Mutating a minibinder against a Kibdelosporangium DUF1330 protein

The starting design was a 76-residue minibinder modelled with two helices lying against a DUF1330 domain-containing protein from Kibdelosporangium. All structures and effects described here are computed predictions, and none has been tested experimentally.

Target: MSAYLLVEAKVRDESAVPAYNVLAARSIAQYDGRYLVRGASAEAENGEPLPSDQVVGVIEFPSMARLKQWHRSPEYAEAMAVRDRAVDVRLLFVDGNV

Starting design: MSKKERFLEFFELLVKLSEKYYGIKIYAKDGYIYIVANKDVSEEDIKFVKEVFAQAAKDYGKYLGIDLKLKLIIKN

Structure prediction before any mutation:
């Protein structure tokens, strides 16, 4: 049953973002993840709008177990070393079709 | 650390990652970023690396006020 990684990201340092994107994308691919939405703006139907400088991502993994394995992985750990310089990010792990 | 130093640091990291993960060599000379792939590298990997370095070239060129261009070389 698919699981989904939901990403809200805001650029902190443009110089670091391409390197973070490479490392993150590679780590996701190593664990069978695929991007459904890559860094898109989003509209709020109600409530507080998403700030104009924030983007969203949606990545599908084959299972919650595989998603969590990715999150604990040495490949993603390499990405996280750059992430804190590149972006402010919120990650949500969503189990699909419970 | 200055903006120039941060851009150079992360450009050097991108060069290392491109080689490590994709087997694609990168170097910069005379306003060009050369993307060098042998014939064994997949079209998908070449496309991704080109997109990454296009973004990096745009950001770095914007900061330095120069137009950095990409050039793809396929080695047999």
């Amino acid at each position: 049953m698919s699981a989904y990684l939901l990403v809200e990201a805001k650029v902190r340092d443009e110089s670091a973002v391409p390197a973070y994107n490479v490392l993150a994308a590679r780590s996701i691919a190593q664990y069978d993840g695929r991007y459904l939405v890559r860094g898109a703006s989003a509209e709020a139907e109600n409530g507080e709008p998403l700030p104009s400088d924030q983007v969203v991502g949606v990545i599908e993994f084959p299972s919650m177990a595989r998603l969590k394995q990715w999150h604990r992985s040495p490949e993603y750990a390499e990405a996280m070393a750059v992430r804190d310089r590149a972006v402010d990010v919120r990650l949500l792990f969503v189990d699909g079709n419970v | 650390m200055s903006k120039k130093e941060r851009f150079l640091e992360f450009f050097e990291l991108l060069v290392k990652l491109s080689e490590k993960y994709y087997g694609i060599k990168i170097y910069a000379k005379d306003g060009y970023i050369y993307i060098v792939a042998n014939k064994d590298v997949s079209e998908e990997d070449i496309k991704f690396v080109k997109e990454v370095f296009a973004q990096a070239a745009k950001d770095y060129g914007k900061y330095l006020g120069i137009d950095l261009k990409l050039k793809l070389i396929i080695k047999n």

The binder's first helix laid Phe7, Phe10, Leu13, Leu14 and Leu17 along a helical stretch of the target from Ser15 to Leu23, with polar links to target Asp13, Glu78 and Arg85 on either side. Its second helix added Phe48 and Val52 around target Val22. Each variant was compared with the parent sequence, meaning the best design up to that point. All mutations were in the binder.

1. Glu9Trp/Leu17Gln/Lys20Arg/Tyr21Phe changed four first-helix residues. Glu9 had formed a salt bridge with target Arg85, Leu17 had packed against Val22 and Leu23, Lys20 had grazed Glu78, and Tyr21 had rested on Arg26 while hydrogen-bonding to Glu78. Predicted affinity diminished sharply. No reliable pose emerged, and the loss of the salt bridge, the hydrogen bond or the nonpolar packing could each have contributed.

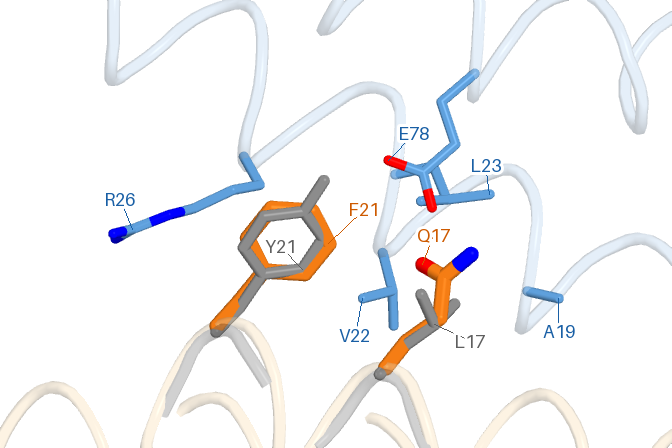
Leu17Gln and Tyr21Phe laid onto the parent's pose near target Val22, Leu23, Arg26 and Glu78, with old side chains gray, new ones orange and target residues blue. Here and below, any dashes link polar atoms that lie close in one sampled model; the description keeps to bonds found in a majority of the models.

2. Phe7Met/Phe10Met/Lys20Glu/Phe48Thr replaced the lightly engaged Lys20 and three rings: Phe7 on target Ser15, Phe10 on Ser15, Ala16 and Arg85, and Phe48 on Val22 and Ala25. When it came to this set, modelled binding got worse. The variant could not be placed confidently; reduced packing and a new acid near target Glu78 were both possible causes.

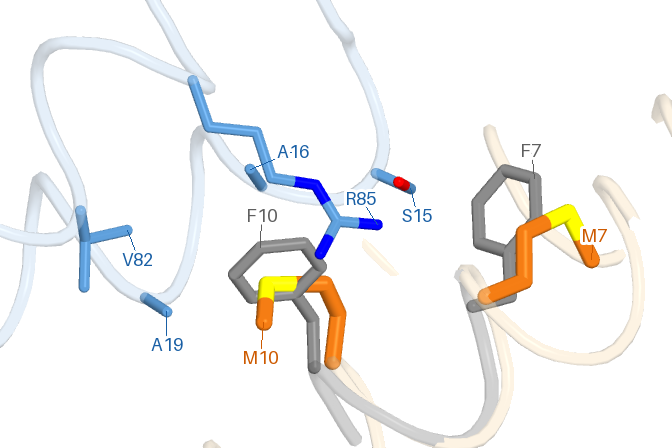
Phe10Met and Phe7Met near target Ser15, Ala16 and Arg85.

3. Leu14Gln altered a residue nestled among target Pro18, Ala19 and Val22. Affinity was predicted to worsen greatly. The pose became uncertain, probably because a polar amide found no partner among these nonpolar side chains.

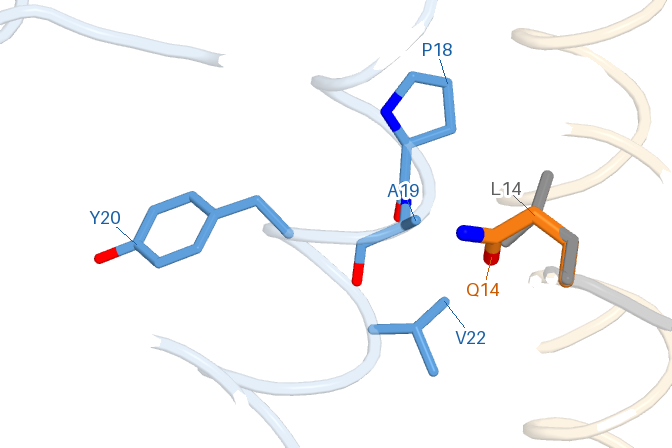
Leu14Gln laid onto the parent's pose beside target Pro18, Ala19 and Val22.

4. Leu14Trp put a large aromatic ring at the same Pro18, Ala19 and Val22 patch of the target. This variant's computed affinity was far lower than that of the parent sequence. It had no dependable pose, suggesting that the site required a leucine-like size as well as hydrophobicity.

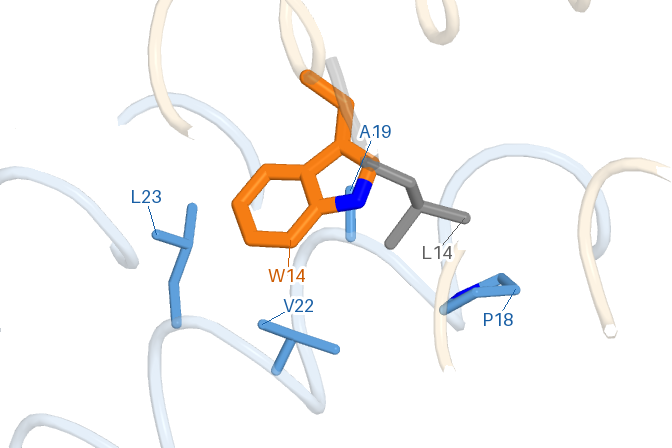
Leu14Trp beside target Pro18, Ala19, Val22 and Leu23.

5. Arg6Lys/Leu13Asp changed the salt-bridge partner of target Asp13 and a leucine lying on target Ala19. Predicted affinity diminished, and the binding mode was unresolved. Lysine kept the positive charge, so placing an acid against alanine seemed the likelier problem, though neither mutation was tested alone.

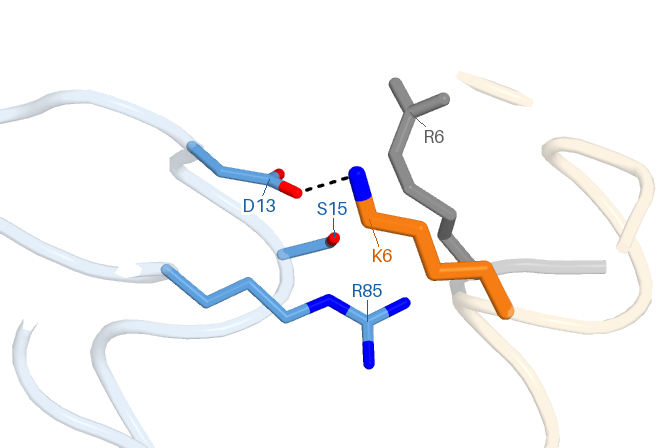
Arg6Lys near target Asp13, Ser15 and Arg85.

6. Phe10Leu removed the ring that had covered target Ser15, Ala16 and Arg85. With this mutation, binding was expected to get worse. No trustworthy pose was found. Leucine may have given up surface contact while offering the arginine nothing in return.

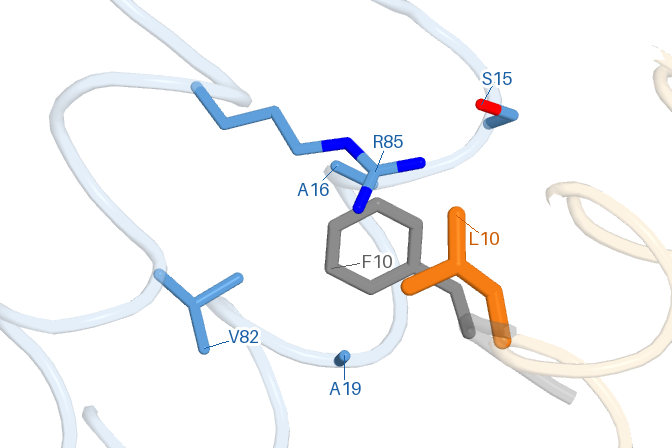
Phe10Leu near target Ser15, Ala16 and Arg85.

7. Phe48Leu shrank a second-helix side chain that had met target Val22 and Ala25. Modelled affinity worsened. Leucine may have fitted that surface less well, but without a secure pose this remained a guess.

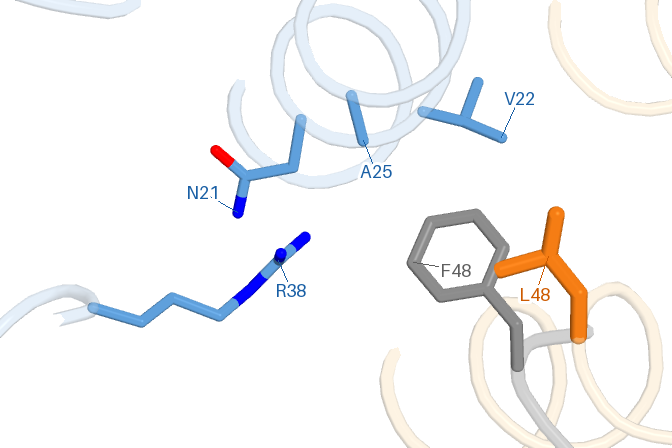
Phe48Leu near target Asn21, Val22 and Ala25.

8. Arg6Phe/Phe7Arg/Lys20Phe/Ala56Val replaced residues that had, respectively, paired with target Asp13, leaned on Ser15, and just brushed Glu78 and Pro18. The variant had lower predicted affinity than the parent sequence. Its placement was uncertain, and removal of the charge at position 6 was only one candidate explanation.

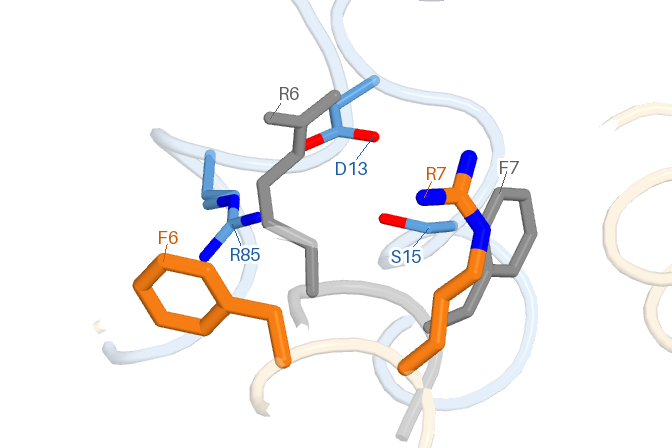
Arg6Phe and Phe7Arg near target Asp13, Ser15 and Arg85.

9. Leu17Phe enlarged the residue seated on target Val22 and Leu23. Computed affinity diminished. The model settled on no clear pose, perhaps because a rigid ring fitted these branched side chains less well than leucine.

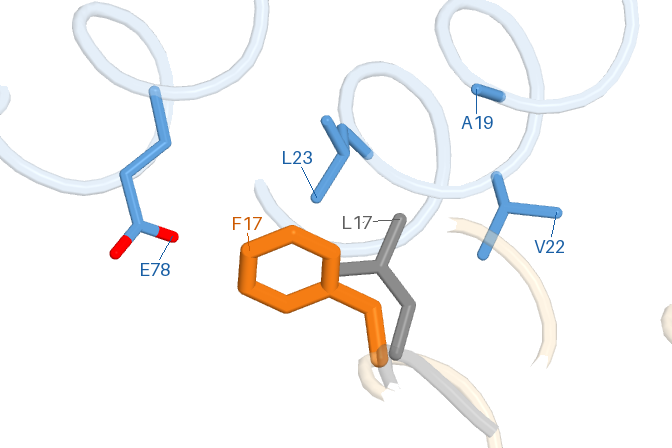
Leu17Phe beside target Ala19, Val22 and Leu23.

10. Phe10Glu/Asp59Met changed the ring over target Ser15, Ala16 and Arg85, along with an acid that had sat close to target Glu14. For this pair, predicted binding got better, and the variant became the parent sequence. Glu10 kept the Ser15 and Ala16 contacts and took over the Arg85 salt bridge from binder Glu9, despite lying near the like-charged target Asp13. Met59 packed against target Glu14, Ser15 and Pro18, plausibly replacing repulsion with useful contact. Binder Leu17 also reached Ala19, and binder Gln55 hydrogen-bonded to Asn21. Neither mutation could be credited alone.

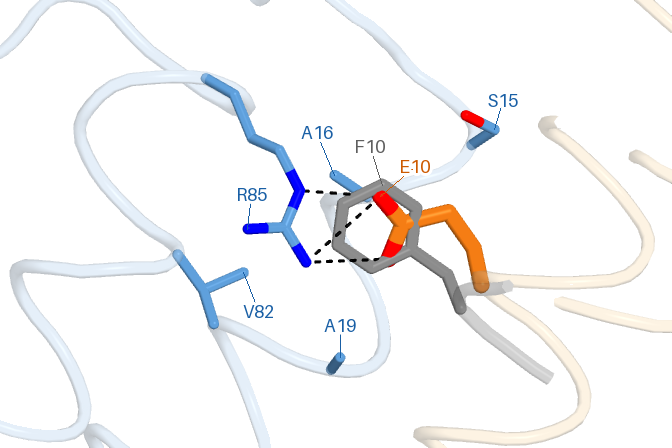
Phe10Glu near target Ser15, Ala16 and Arg85.

11. Glu10Asp/Leu13Val/Leu14Gln/Leu17Trp shortened the partner of target Arg85 and replaced three leucines that together covered target Pro18, Ala19, Val22 and Leu23. Expected affinity worsened greatly, with no convincing pose. Leu14Gln had been damaging by itself and may have been enough to explain this.

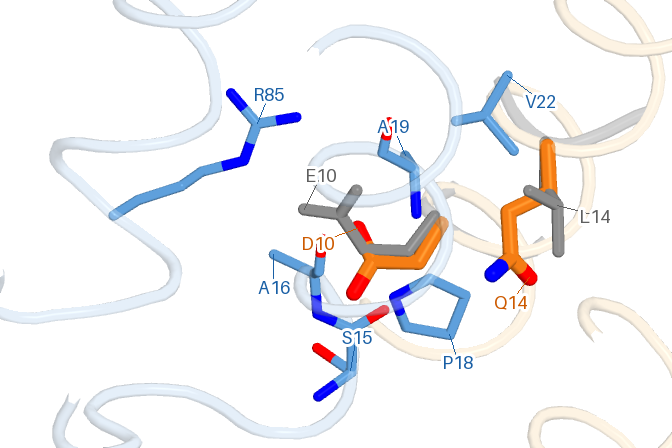
Glu10Asp and Leu14Gln laid onto the parent's pose near target Pro18, Ala19, Val22 and Arg85.

12. Leu14Lys/Tyr60Asn replaced the leucine on target Pro18 and Ala19 and a tyrosine hydrogen-bonded to the backbone of target Ser15. The variant's predicted affinity was far lower. It could not be positioned reliably. A charge on the nonpolar patch was a likely cause, although Tyr60Asn may have contributed.

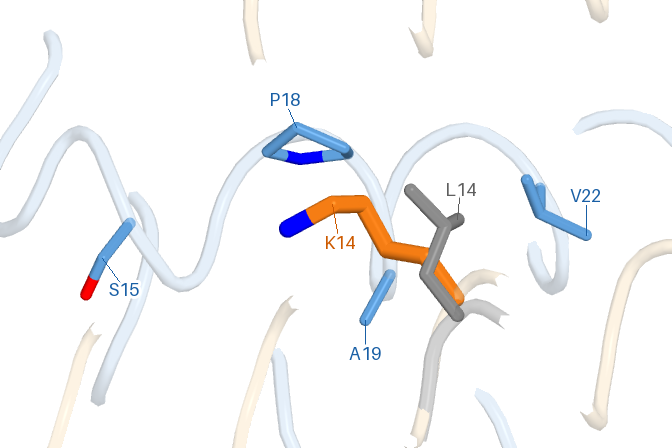
Leu14Lys near target Pro18, Ala19 and Val22.

13. Phe48Leu/Val49Ala again removed the ring from target Val22 and Ala25, and trimmed a neighbor with no persistent target contact. Modelled affinity diminished. Leu48 reached only Ala25, and Ala49 made no lasting contact. Binder Leu14 now touched Val22 and binder Ala56 touched Pro18, but these additions apparently did not compensate.

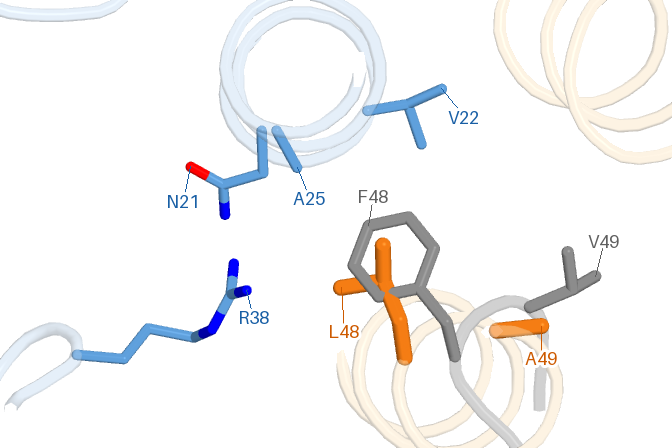
Phe48Leu and Val49Ala near target Asn21, Val22 and Ala25.

14. Leu14Tyr put a phenol ring where leucine had met target Pro18 and Ala19. Here, binding was predicted to get much worse. The pose was again unresolved, consistent with a site that tolerated neither extra bulk nor polarity.

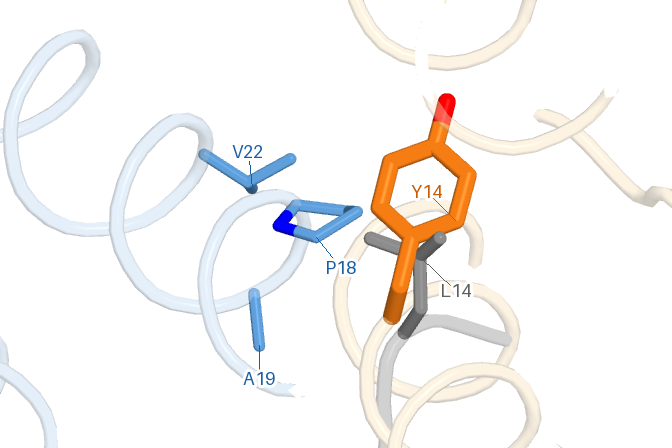
Leu14Tyr beside target Pro18, Ala19 and Val22.

15. Arg6Lys/Phe48Ile/Ala56Ser/Tyr60Phe changed the partner of target Asp13, the ring on Val22 and Ala25, a slight contact with Pro18, and the hydrogen bond to the Ser15 backbone. Computed affinity improved, and all four mutations were carried forward. Lys6 kept the salt bridge, Ile48 touched only Ala25, Ser56 still skimmed Pro18, and Phe60 had no stable target contact. Meanwhile binder Leu14 and Tyr22 packed against target Val22, with Tyr22 also hydrogen-bonding to its backbone. The gain may have come from this resettling, since the mutated residues' own contacts did not explain it.

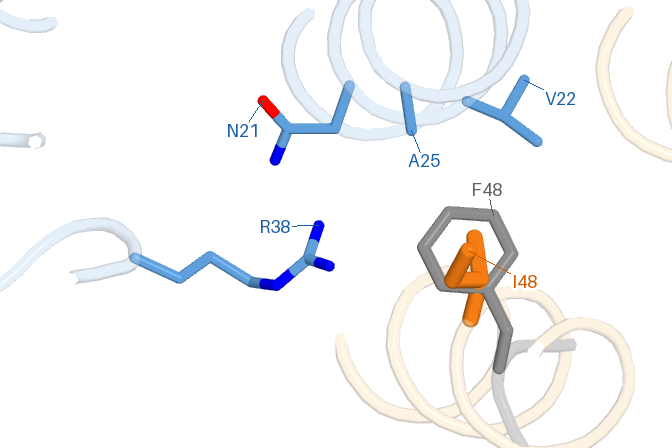
Phe48Ile near target Asn21, Val22 and Ala25.

16. Gln55Lys replaced an amide that had lain against target Pro18 and hydrogen-bonded to target Asn21. This variant had far lower predicted affinity than the parent sequence. Lys55 held no steady contact, and binder Leu14, Tyr21 and Tyr22 each lost an interaction, although binder Lys20 gained a salt bridge to target Glu78. Losing the link to Asn21 probably loosened the wider interface.

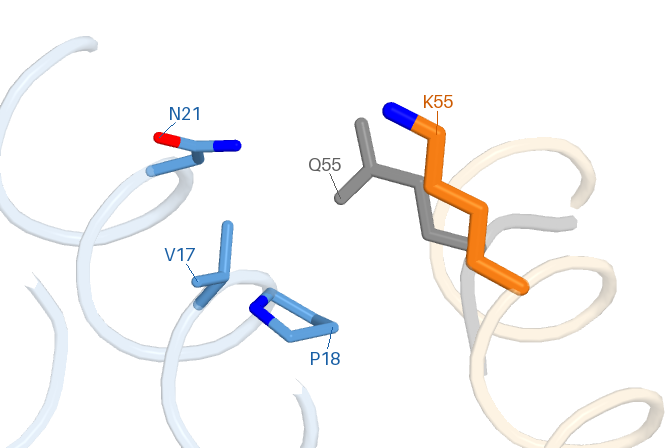
Gln55Lys near target Val17, Pro18 and Asn21.

17. Val52Gln lengthened a residue that had packed on target Pro18 and Val22 and made it polar. Predicted affinity improved greatly, making this the parent sequence. Gln52 kept both contacts and added packing and a hydrogen bond with target Asn21. Binder Gln55 gave up its own bond to Asn21, and binder Lys6 lost its salt bridge to Asp13. Position 52 apparently let one side chain both cover the nonpolar surface and satisfy the asparagine.

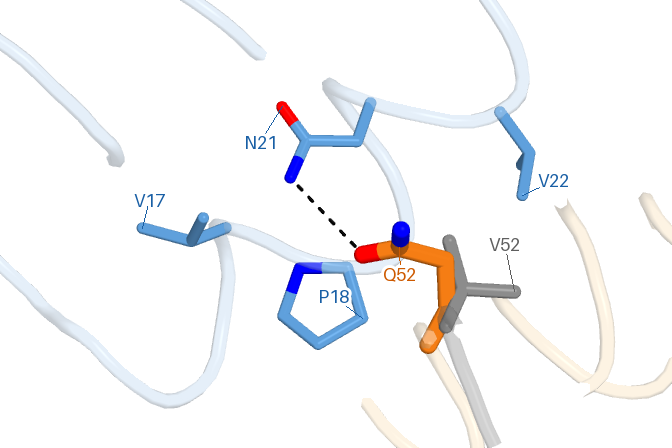
Val52Gln beside target Pro18, Asn21 and Val22.

18. Gln52Met exchanged the amide touching target Pro18, Asn21 and Val22 for a nonpolar side chain of similar length. With this exchange, modelled binding got much worse. Met52 touched only Val22, which binder Leu14 and Leu17 no longer reached, and new salt bridges from binder Lys6 and Lys20 did not make up the difference. The comparison suggested that glutamine's hydrogen bonding mattered more than its length.

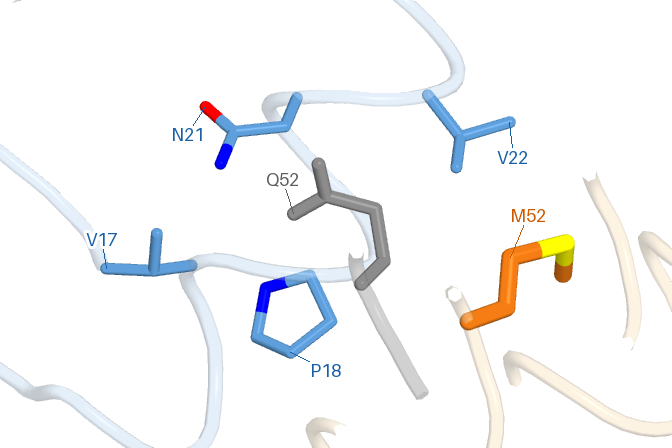
Gln52Met beside target Pro18, Asn21 and Val22.

The best design was variant 17, which carried Arg6Lys/Phe10Glu/Phe48Ile/Val52Gln/Ala56Ser/Asp59Met/Tyr60Phe. It had a confidently modelled interface and was predicted to bind far better than the starting design.

Final design: MSKKEKFLEEFELLVKLSEKYYGIKIYAKDGYIYIVANKDVSEEDIKIVKEQFAQSAKMFGKYLGIDLKLKLIIKN

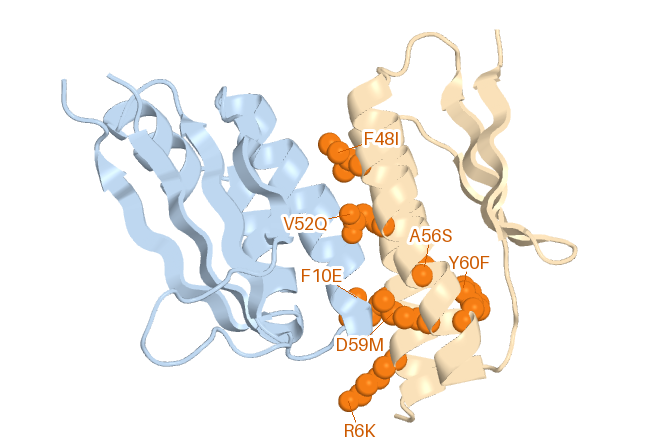
The final complex, with the target pale blue, the binder pale orange and side chains that differ from the start shown as orange spheres.

For this target, the predictions favored a snug aliphatic core over its Pro18, Ala19, Val22 and Leu23, supplied by binder Leu13, Leu14 and Leu17. They favored leucine at position 14 over every polar, charged or aromatic replacement tried, and leucine over phenylalanine at 17. Target Asn21 was best served by a neutral amide, especially binder Gln52; methionine there was disfavored, as was lysine at 55 when that position supplied the bond.

Around this core, the favored design paired binder Glu10 with target Arg85 and laid binder Tyr21 and Tyr22 against target Arg26, with Tyr21 hydrogen-bonding to Glu78. It met target Glu14 with binder Met59, Lys62 and Tyr63 rather than an acid. Isoleucine at 48 was accepted as part of a group, whereas leucine was disfavored. Overall, the predictions favored preserving the core packing and the Asn21 hydrogen bond, and avoiding any trade of these for extra salt bridges at the rim.